Q: The target is a rubredoxin-like domain-containing protein from a Gemmatimonadota bacterium.

Target sequence: MSKWRTIIWSGFGAAVAIVAGSFARQKYEESVLGIGHEFKTGEVVSCEGGYQCEQCGYVLSLAAGKRLPPCPKCSHSRYLKIS

Starting minibinder: DRDIRITIIIIEIIDEIIEEVRRGRRSRRHLRRYIRRLRRLAERARNEELRGYALALIDTLEDAEKYSDDRFENILIAFRKNFRSLLIRLIAAA

Co-folded model of the target and the binder:
């Protein structure tokens, strides 16, 4: 078995694994953690995380089971979960 | 309308709490009676958004010690603004 064919397959396989791992992590973050989803004041937070005010960018950290207050900085009621 | 009346009462309660905060009165003991009043009102609320707002306010009051005086007053003012906006929407829908 030639050394060059092994090197080519190894590099292609590593690139595919890196891309596949990136997609799996992104899917987990979006579907399980809710990252990238919009949330609003009064809504119960099911996953702990950072919630960014969509108006002023302030990031509110909130534990699971708590309800989102309005933004402490600008009173806006909509958030994007960033983490 | 029950929800309209509840929302008006909550706005008045928030004004009372803001006055207490400005006088340096925001310990757990001072806030306990407000939390009890708000919880009873939230239980009677039919509108889901109103109930959610009221429960979020209660969560904030229970965690008051986590905020500086300025931050706590600002979040109460933000709640009052949000309840006022909700009140207008409730009246328009009636």
């Amino acid at each position: 078995m030639s050394k060059w064919r092994t090197i080519i397959w190894s590099g292609f396989g590593a690139a595919v694994a890196i891309v596949a791992g990136s997609f799996a992590r992104q899917k987990y973050e979006e579907s399980v953690l809710g990252i990238g989803h919009e949330f609003k004041t009064g809504e119960v937070v099911s996953c702990e995380g950072g919630y960014q005010c969509e108006q002023c960018g302030y990031v509110l950290s909130l534990a699971a089971g708590k309800r989102l207050p309005p933004c402490p900085k600008c009173s806006h009621s909509r958030y994007l979960k960033i983490s | 309308d029950r929800d309209i009346r509840i929302t008006i009462i909550i706005i008045e309660i928030i004004d009372e709490i803001i006055e207490e905060v400005r006088r340096g009165r925001r310990s757990r003991r001072h806030l306990r009676r407000y939390i009890r009043r708000l919880r009873r009102l939230a239980e009677r609320a039919r509108n889901e958004e109103l109930r959610g707002y009221a429960l979020a306010l209660i969560d904030t009051l229970e965690d008051a010690e986590k905020y500086s005086d300025d931050r706590f007053e600002n979040i109460l003012i933000a709640f009052r603004k949000n309840f006022r906006s909700l009140l207008i929407r409730l009246i328009a829908a009636a």

A: All structures and binding effects here are computed estimates that only experiments could confirm.

Q: In the first step, how does the binder substitution Asp63Leu change binding?

A: It leaves predicted binding about as is. Asp63, in a loop, forms a salt bridge with target Lys66, while leucine finds no steady partner. That bridge appears dispensable, and the starting design remains the incumbent.

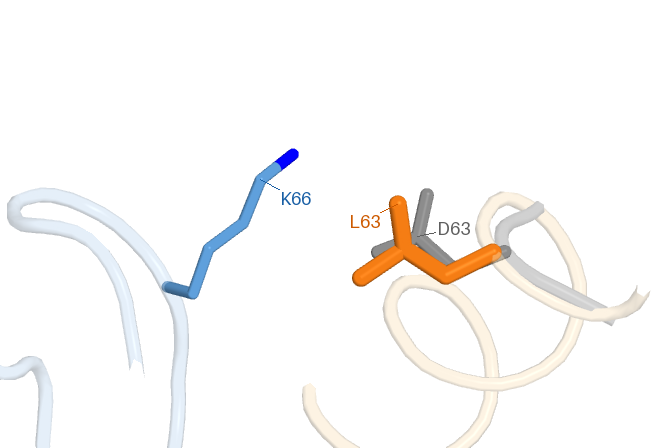
Asp63Leu near target Lys66, with the old side chain gray, the new one orange and target residues blue. Dashes in these pictures mark polar contacts in a single prediction; the text counts only contacts that most of the models share.

Q: Is Leu55Asp something I'd regret ordering?

A: Probably; predicted binding gets worse, so it is dropped. On helix 3, aspartate keeps leucine's packing against target Arg67 and adds a salt bridge. But other contacts rearrange, and binder Ile75 loses target Pro69, which may outweigh the new charge pair.

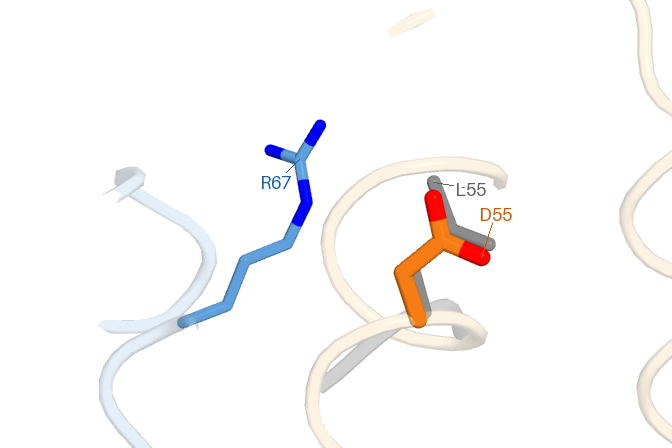
Leu55Asp beside target Arg67.

Q: Does Lys66His with Arg71Glu bind worse than the incumbent?

A: No, it is predicted to bind better, and both carry forward. Binder loop position 66 has no steady contact either way. On helix 4, Arg71 hydrogen-bonds to target Tyr58 but sits near the positive target Lys73; glutamate does neither, and binder Ile75 gains target Pro72. Less repulsion may help, though neither substitution is tested alone.

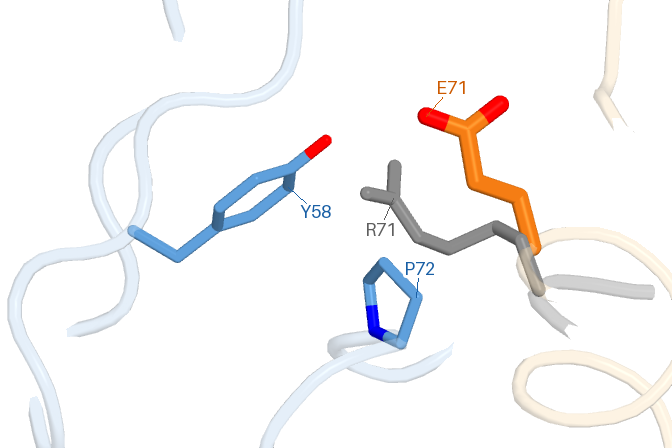
Arg71Glu with target Tyr58 and Pro72.

Q: Is Ser85Arg a neutral change?

A: Yes, neutral in the prediction, and it is not kept. Ser85 on helix 4 has no steady contact, whereas arginine reaches the backbone of target Ser75 with a hydrogen bond that apparently adds little.

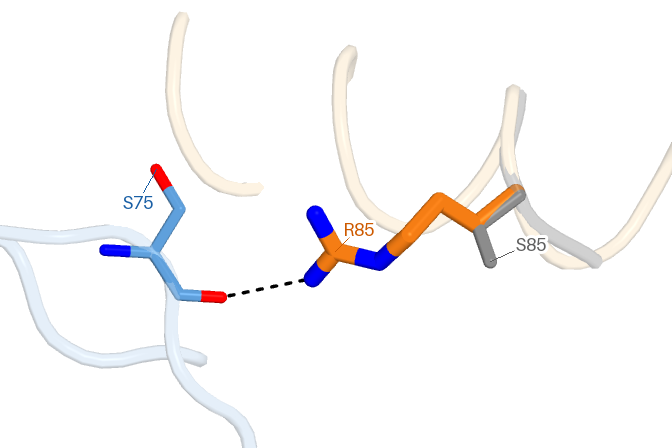
Ser85Arg near target Ser75.

Q: Would Asp63Trp be a step backward?

A: No, computed binding stands still, and Asp63 stays. Tryptophan trades the salt bridge for packing on target Leu62, Ala63 and Lys66. With leucine also tolerated, this loop position seems permissive.

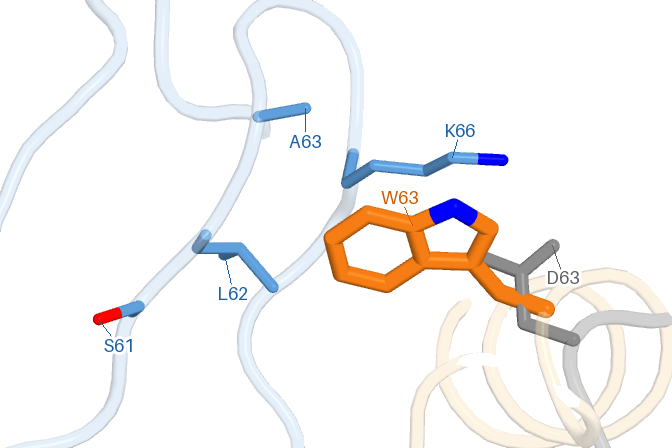
Asp63Trp with target Ser61, Leu62, Ala63 and Lys66.

Q: What do Tyr53Phe and Lys81Ile do to binding?

A: Together they leave predicted binding much the same, and neither is kept. Either ring at binder position 53, on helix 3, rests on target Thr41. On helix 4, isoleucine lies against target Ser75 as lysine does, so the packing is preserved.

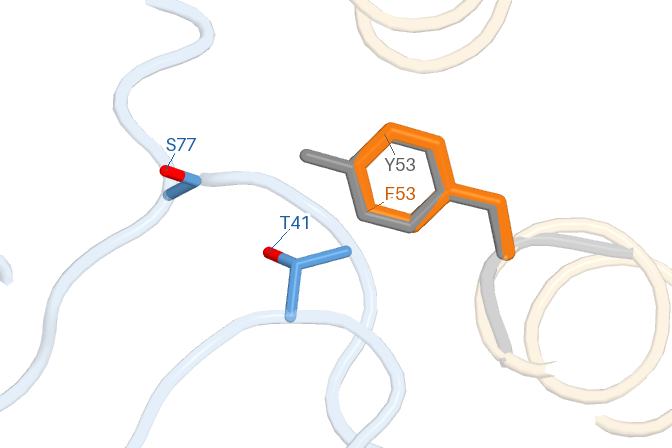
Tyr53Phe with target Thr41 and Ser77.

Q: Would I regret ordering Gly52Asp?

A: No, it improves predicted binding and joins the incumbent. Gly52 on helix 3 only grazes target Gly42 and Arg67. Aspartate packs against the first and forms a salt bridge with the second, plausibly filling a gap with a complementary charge. Binder Glu71 also gains a hydrogen bond to target Tyr58, and binder Asn74 meets target Pro72.

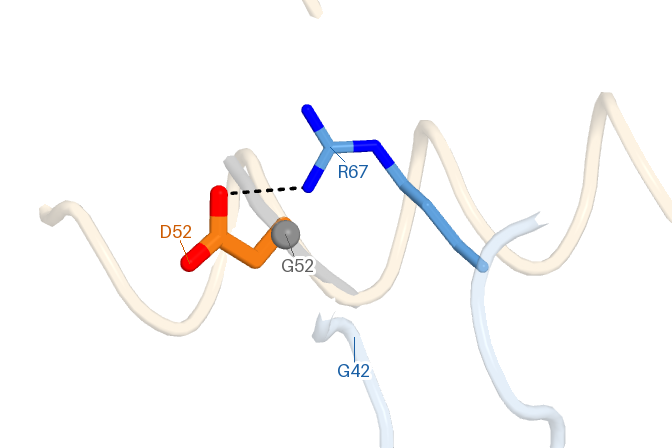
Gly52Asp with target Gly42 and Arg67.

Q: Is Phe79Tyr a worse binder than the incumbent?

A: Yes, far worse in the prediction, so Phe79 stays. Both rings sit on target Pro69 and Pro70 from helix 4, so the contacts do not explain the drop. The added hydroxyl may be poorly accommodated in this nonpolar spot.

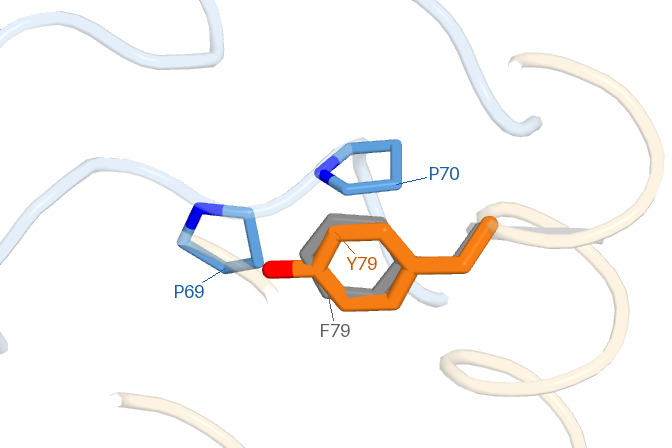
Phe79Tyr against target Pro69 and Pro70.

Q: Is Asn74Asp with Phe79Gln neutral?

A: No, it is predicted to be severely detrimental and is discarded. On helix 4, Asp74 keeps target Pro72 and adds a salt bridge to target Lys73. Gln79 holds target Pro70 but loses Pro69, and binder Asn82 loses its hydrogen bond to the target Ser75 backbone. Replacing the nonpolar ring is a likely cause, though not an isolated one.

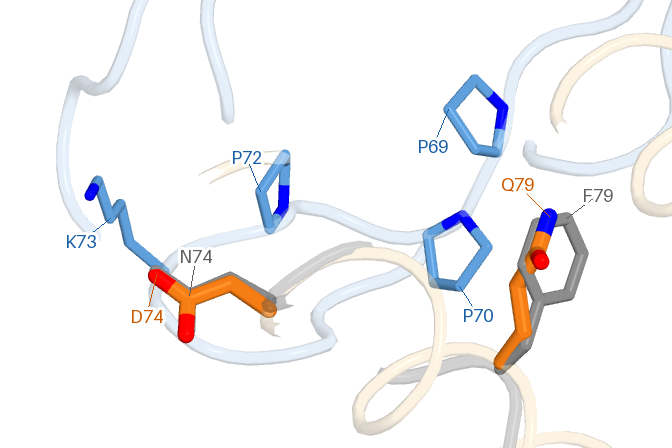
Phe79Gln and Asn74Asp with target Pro69, Pro70, Pro72 and Lys73.

Q: Would Lys81Glu set the binder back?

A: Yes, modelled binding worsens, and Lys81 stays. Glutamate gives up lysine's packing on target Ser75. Binder Asn82 also loses its hydrogen bond there, and binder Ile75 leaves target Pro69. Since the earlier isoleucine variant holds up, packing may matter more here than positive charge.

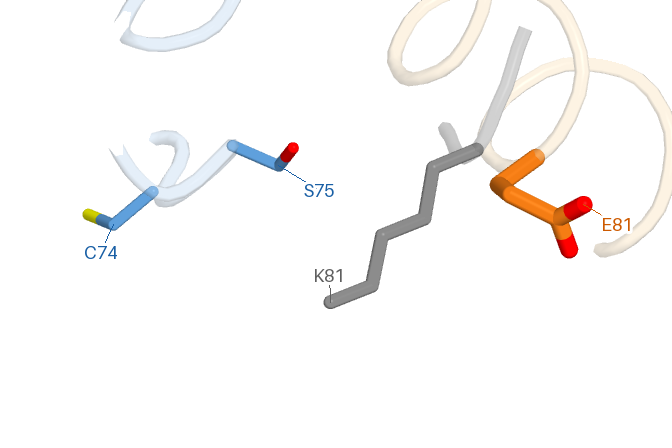
Lys81Glu near target Cys74 and Ser75.

Q: How do Asp52Thr and Ala56Asp change binding?

A: They sharply erode predicted binding and are dropped. In the incumbent, both helix 3 residues meet target Arg67, Asp52 by a salt bridge and Ala56 by packing. The variant has no reliably placed complex, so its contacts cannot explain the loss.

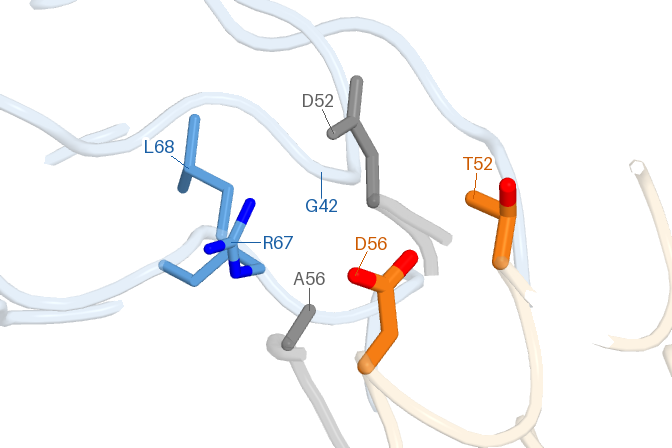
Ala56Asp and Asp52Thr with target Gly42, Arg67 and Leu68.

Q: Is Leu55Tyr with Thr60Tyr an order I'd regret?

A: Probably; predicted binding gets much worse, and the incumbent stands. Binder Leu55 rests on target Arg67, and binder Thr60 just brushes target Pro69. Two large rings might crowd helix 3 against the target, but the variant's placement is too uncertain to tell.

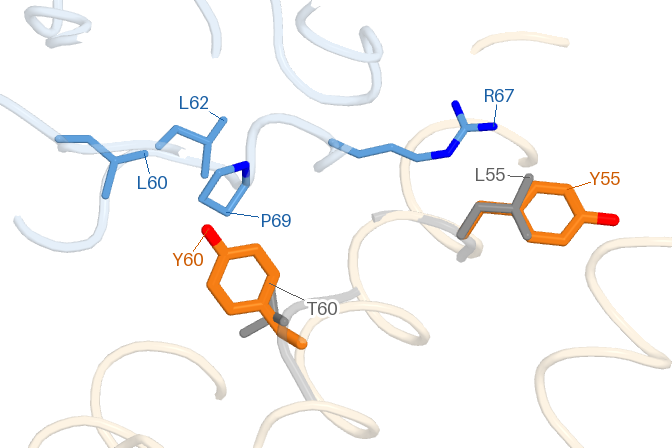
Thr60Tyr and Leu55Tyr with target Leu60, Leu62, Arg67 and Pro69.

Q: Does Asp52Gly with Ala56Ser bind worse than the incumbent?

A: Yes, it is computed to be far worse and is set aside. Glycine surrenders the target Gly42 packing and Arg67 salt bridge, undoing the earlier gain. Ser56 still packs on target Arg67 and adds hydrogen bonds to the backbone of Arg67 and Leu68, without compensating. Burying its hydroxyl may carry a cost too.

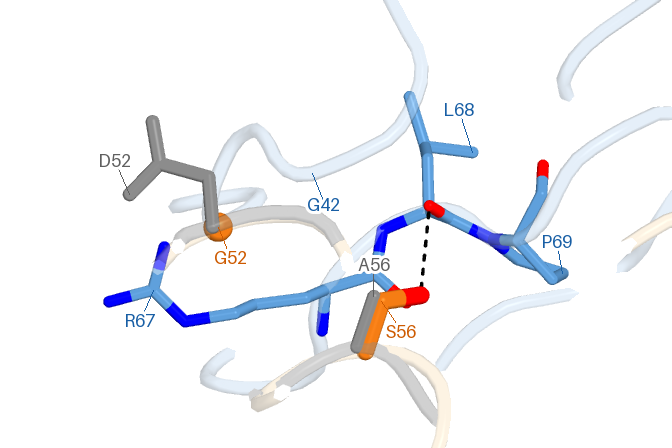
Ala56Ser and Asp52Gly with target Gly42, Arg67, Leu68 and Pro69.

Q: Is Asn74Lys with Phe79Tyr a neutral pair?

A: No, it is highly detrimental in the prediction, and neither is kept. Lys74 hardly reaches target Pro72, where asparagine packs, while Tyr79 still covers target Pro69 and Pro70. Phe79Tyr alone already causes a large predicted loss, so lysine's share is unclear.

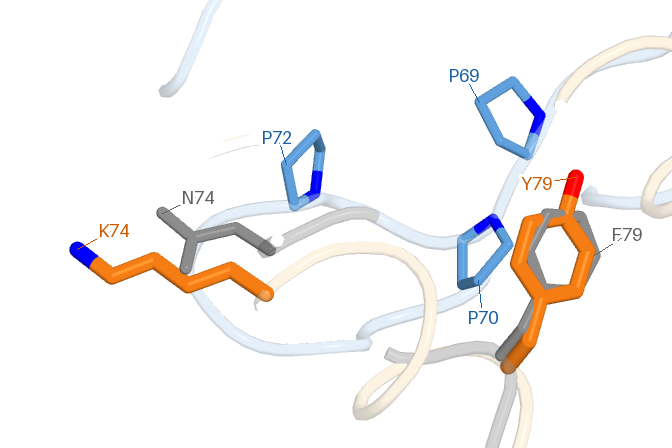
Phe79Tyr and Asn74Lys with target Pro69, Pro70 and Pro72.

Q: Would Asp52Trp be a step backward?

A: No, predicted binding holds about level, and Asp52 stays. Tryptophan abandons the target Arg67 salt bridge and spreads over target Lys40, Gly42 and Glu43. Broad packing can apparently substitute for the charge pair.

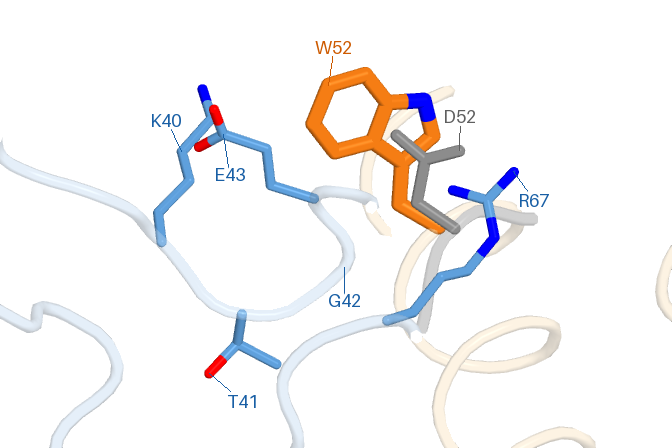
Asp52Trp with target Lys40, Thr41, Gly42, Glu43 and Arg67.

Q: What is the effect of Ile17Ala with Ala64Pro?

A: The pair boosts predicted binding and enters the incumbent. Neither position 17 on helix 1 nor loop position 64 steadily touches the target, before or after. Binder Asp59 gains a salt bridge with target Lys66 and packing on Arg67, and binder His66 meets target Leu62, while binder Asp52 loses its contacts. The effect looks indirect, perhaps through loop stiffening or helix repacking, and neither substitution can be credited alone.

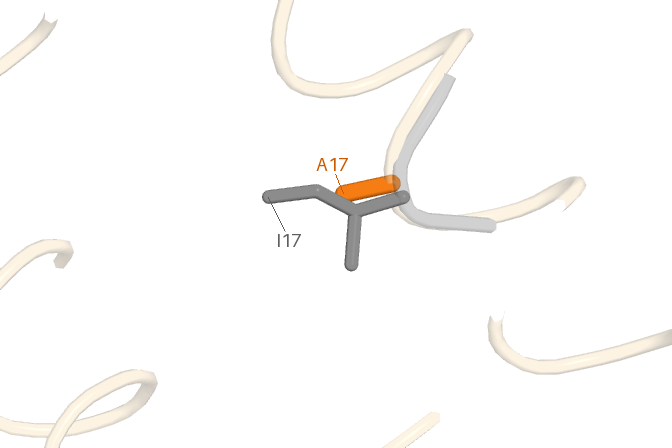
Ile17Ala, with no target residue close enough to be drawn.

Q: Would I regret Asp59Tyr?

A: Not really; expected binding is about unchanged, and Asp59 stays. From helix 3, aspartate forms a salt bridge with target Lys66 and a hydrogen bond to the Arg67 backbone. Tyrosine loses both but packs along target Gly65, Lys66 and Arg67, seemingly an even trade.

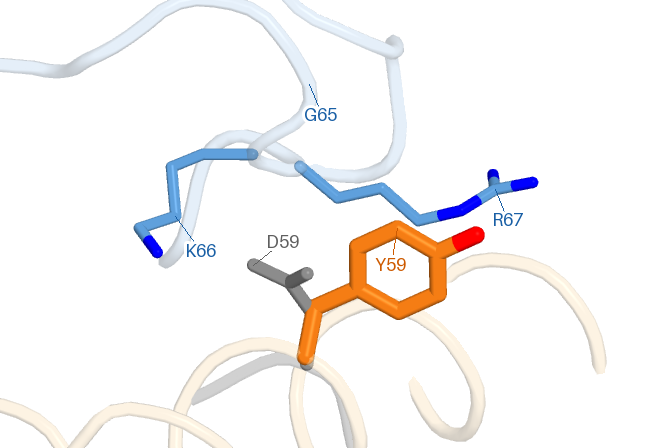
Asp59Tyr with target Gly65, Lys66 and Arg67.

Q: Is Ala56Leu with Tyr67Leu worse than the incumbent?

A: Yes, predicted binding is far worse, so both are dropped. Leu56 presses on target Gly42 and Arg67, which alanine only skims, and binder Tyr53 and Leu55 lose their packing. In the binder's loop, Tyr67 covers target Leu60 and Leu62, whereas leucine scarcely reaches Leu60. Crowding, the missing ring or both could be responsible.

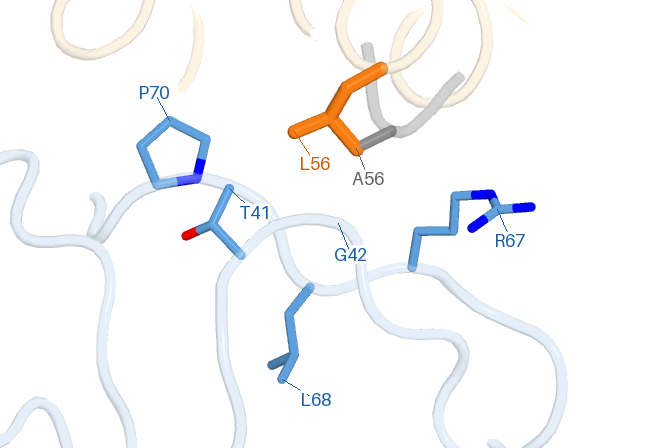
Ala56Leu with target Thr41, Gly42, Arg67, Leu68 and Pro70.

Q: Which design is best overall?

A: The incumbent carrying Ile17Ala, Gly52Asp, Ala64Pro, Lys66His and Arg71Glu. It has a confidently modelled interface and is predicted to bind far better than the start.

Final sequence: DRDIRITIIIIEIIDEAIEEVRRGRRSRRHLRRYIRRLRRLAERARNEELRDYALALIDTLEDPEHYSDDEFENILIAFRKNFRSLLIRLIAAA

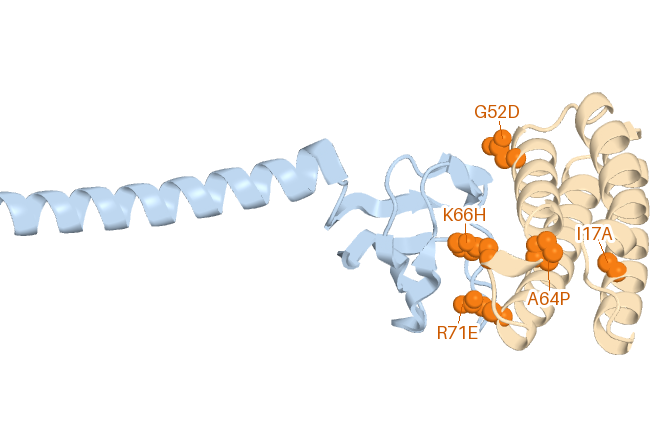
The final complex, with the target pale blue, the binder pale orange and side chains that differ from the start as orange spheres.

Q: What does this target want from a binder?

A: The predictions favor nonpolar cover for target Pro69, Pro70 and Pro72, supplied by binder Ile75, Ala78 and Phe79 on helix 4. Phe79 is the clearest preference, since even tyrosine is costly. Nearby, binder Lys81 packs on target Ser75, Asn82 bonds to its backbone, and Glu71 bonds to target Tyr58.

On helix 3, they favor an aromatic ring at 53 against target Thr41, leucine at 55 against target Arg67, and probably a small alanine at 56, although that position never changes alone. Aspartate or a large ring serves at 52 and 59, and position 63 is forgiving. Binder His66 and Tyr67 cover target Leu62, with Tyr67 also on Leu60.

The predictions argue against polar groups at binder position 79, aspartate at 55, glutamate at 81 and, more tentatively, added bulk at 55, 56 and 60. An extra salt bridge or hydrogen bond does not reliably help, especially when existing packing is lost.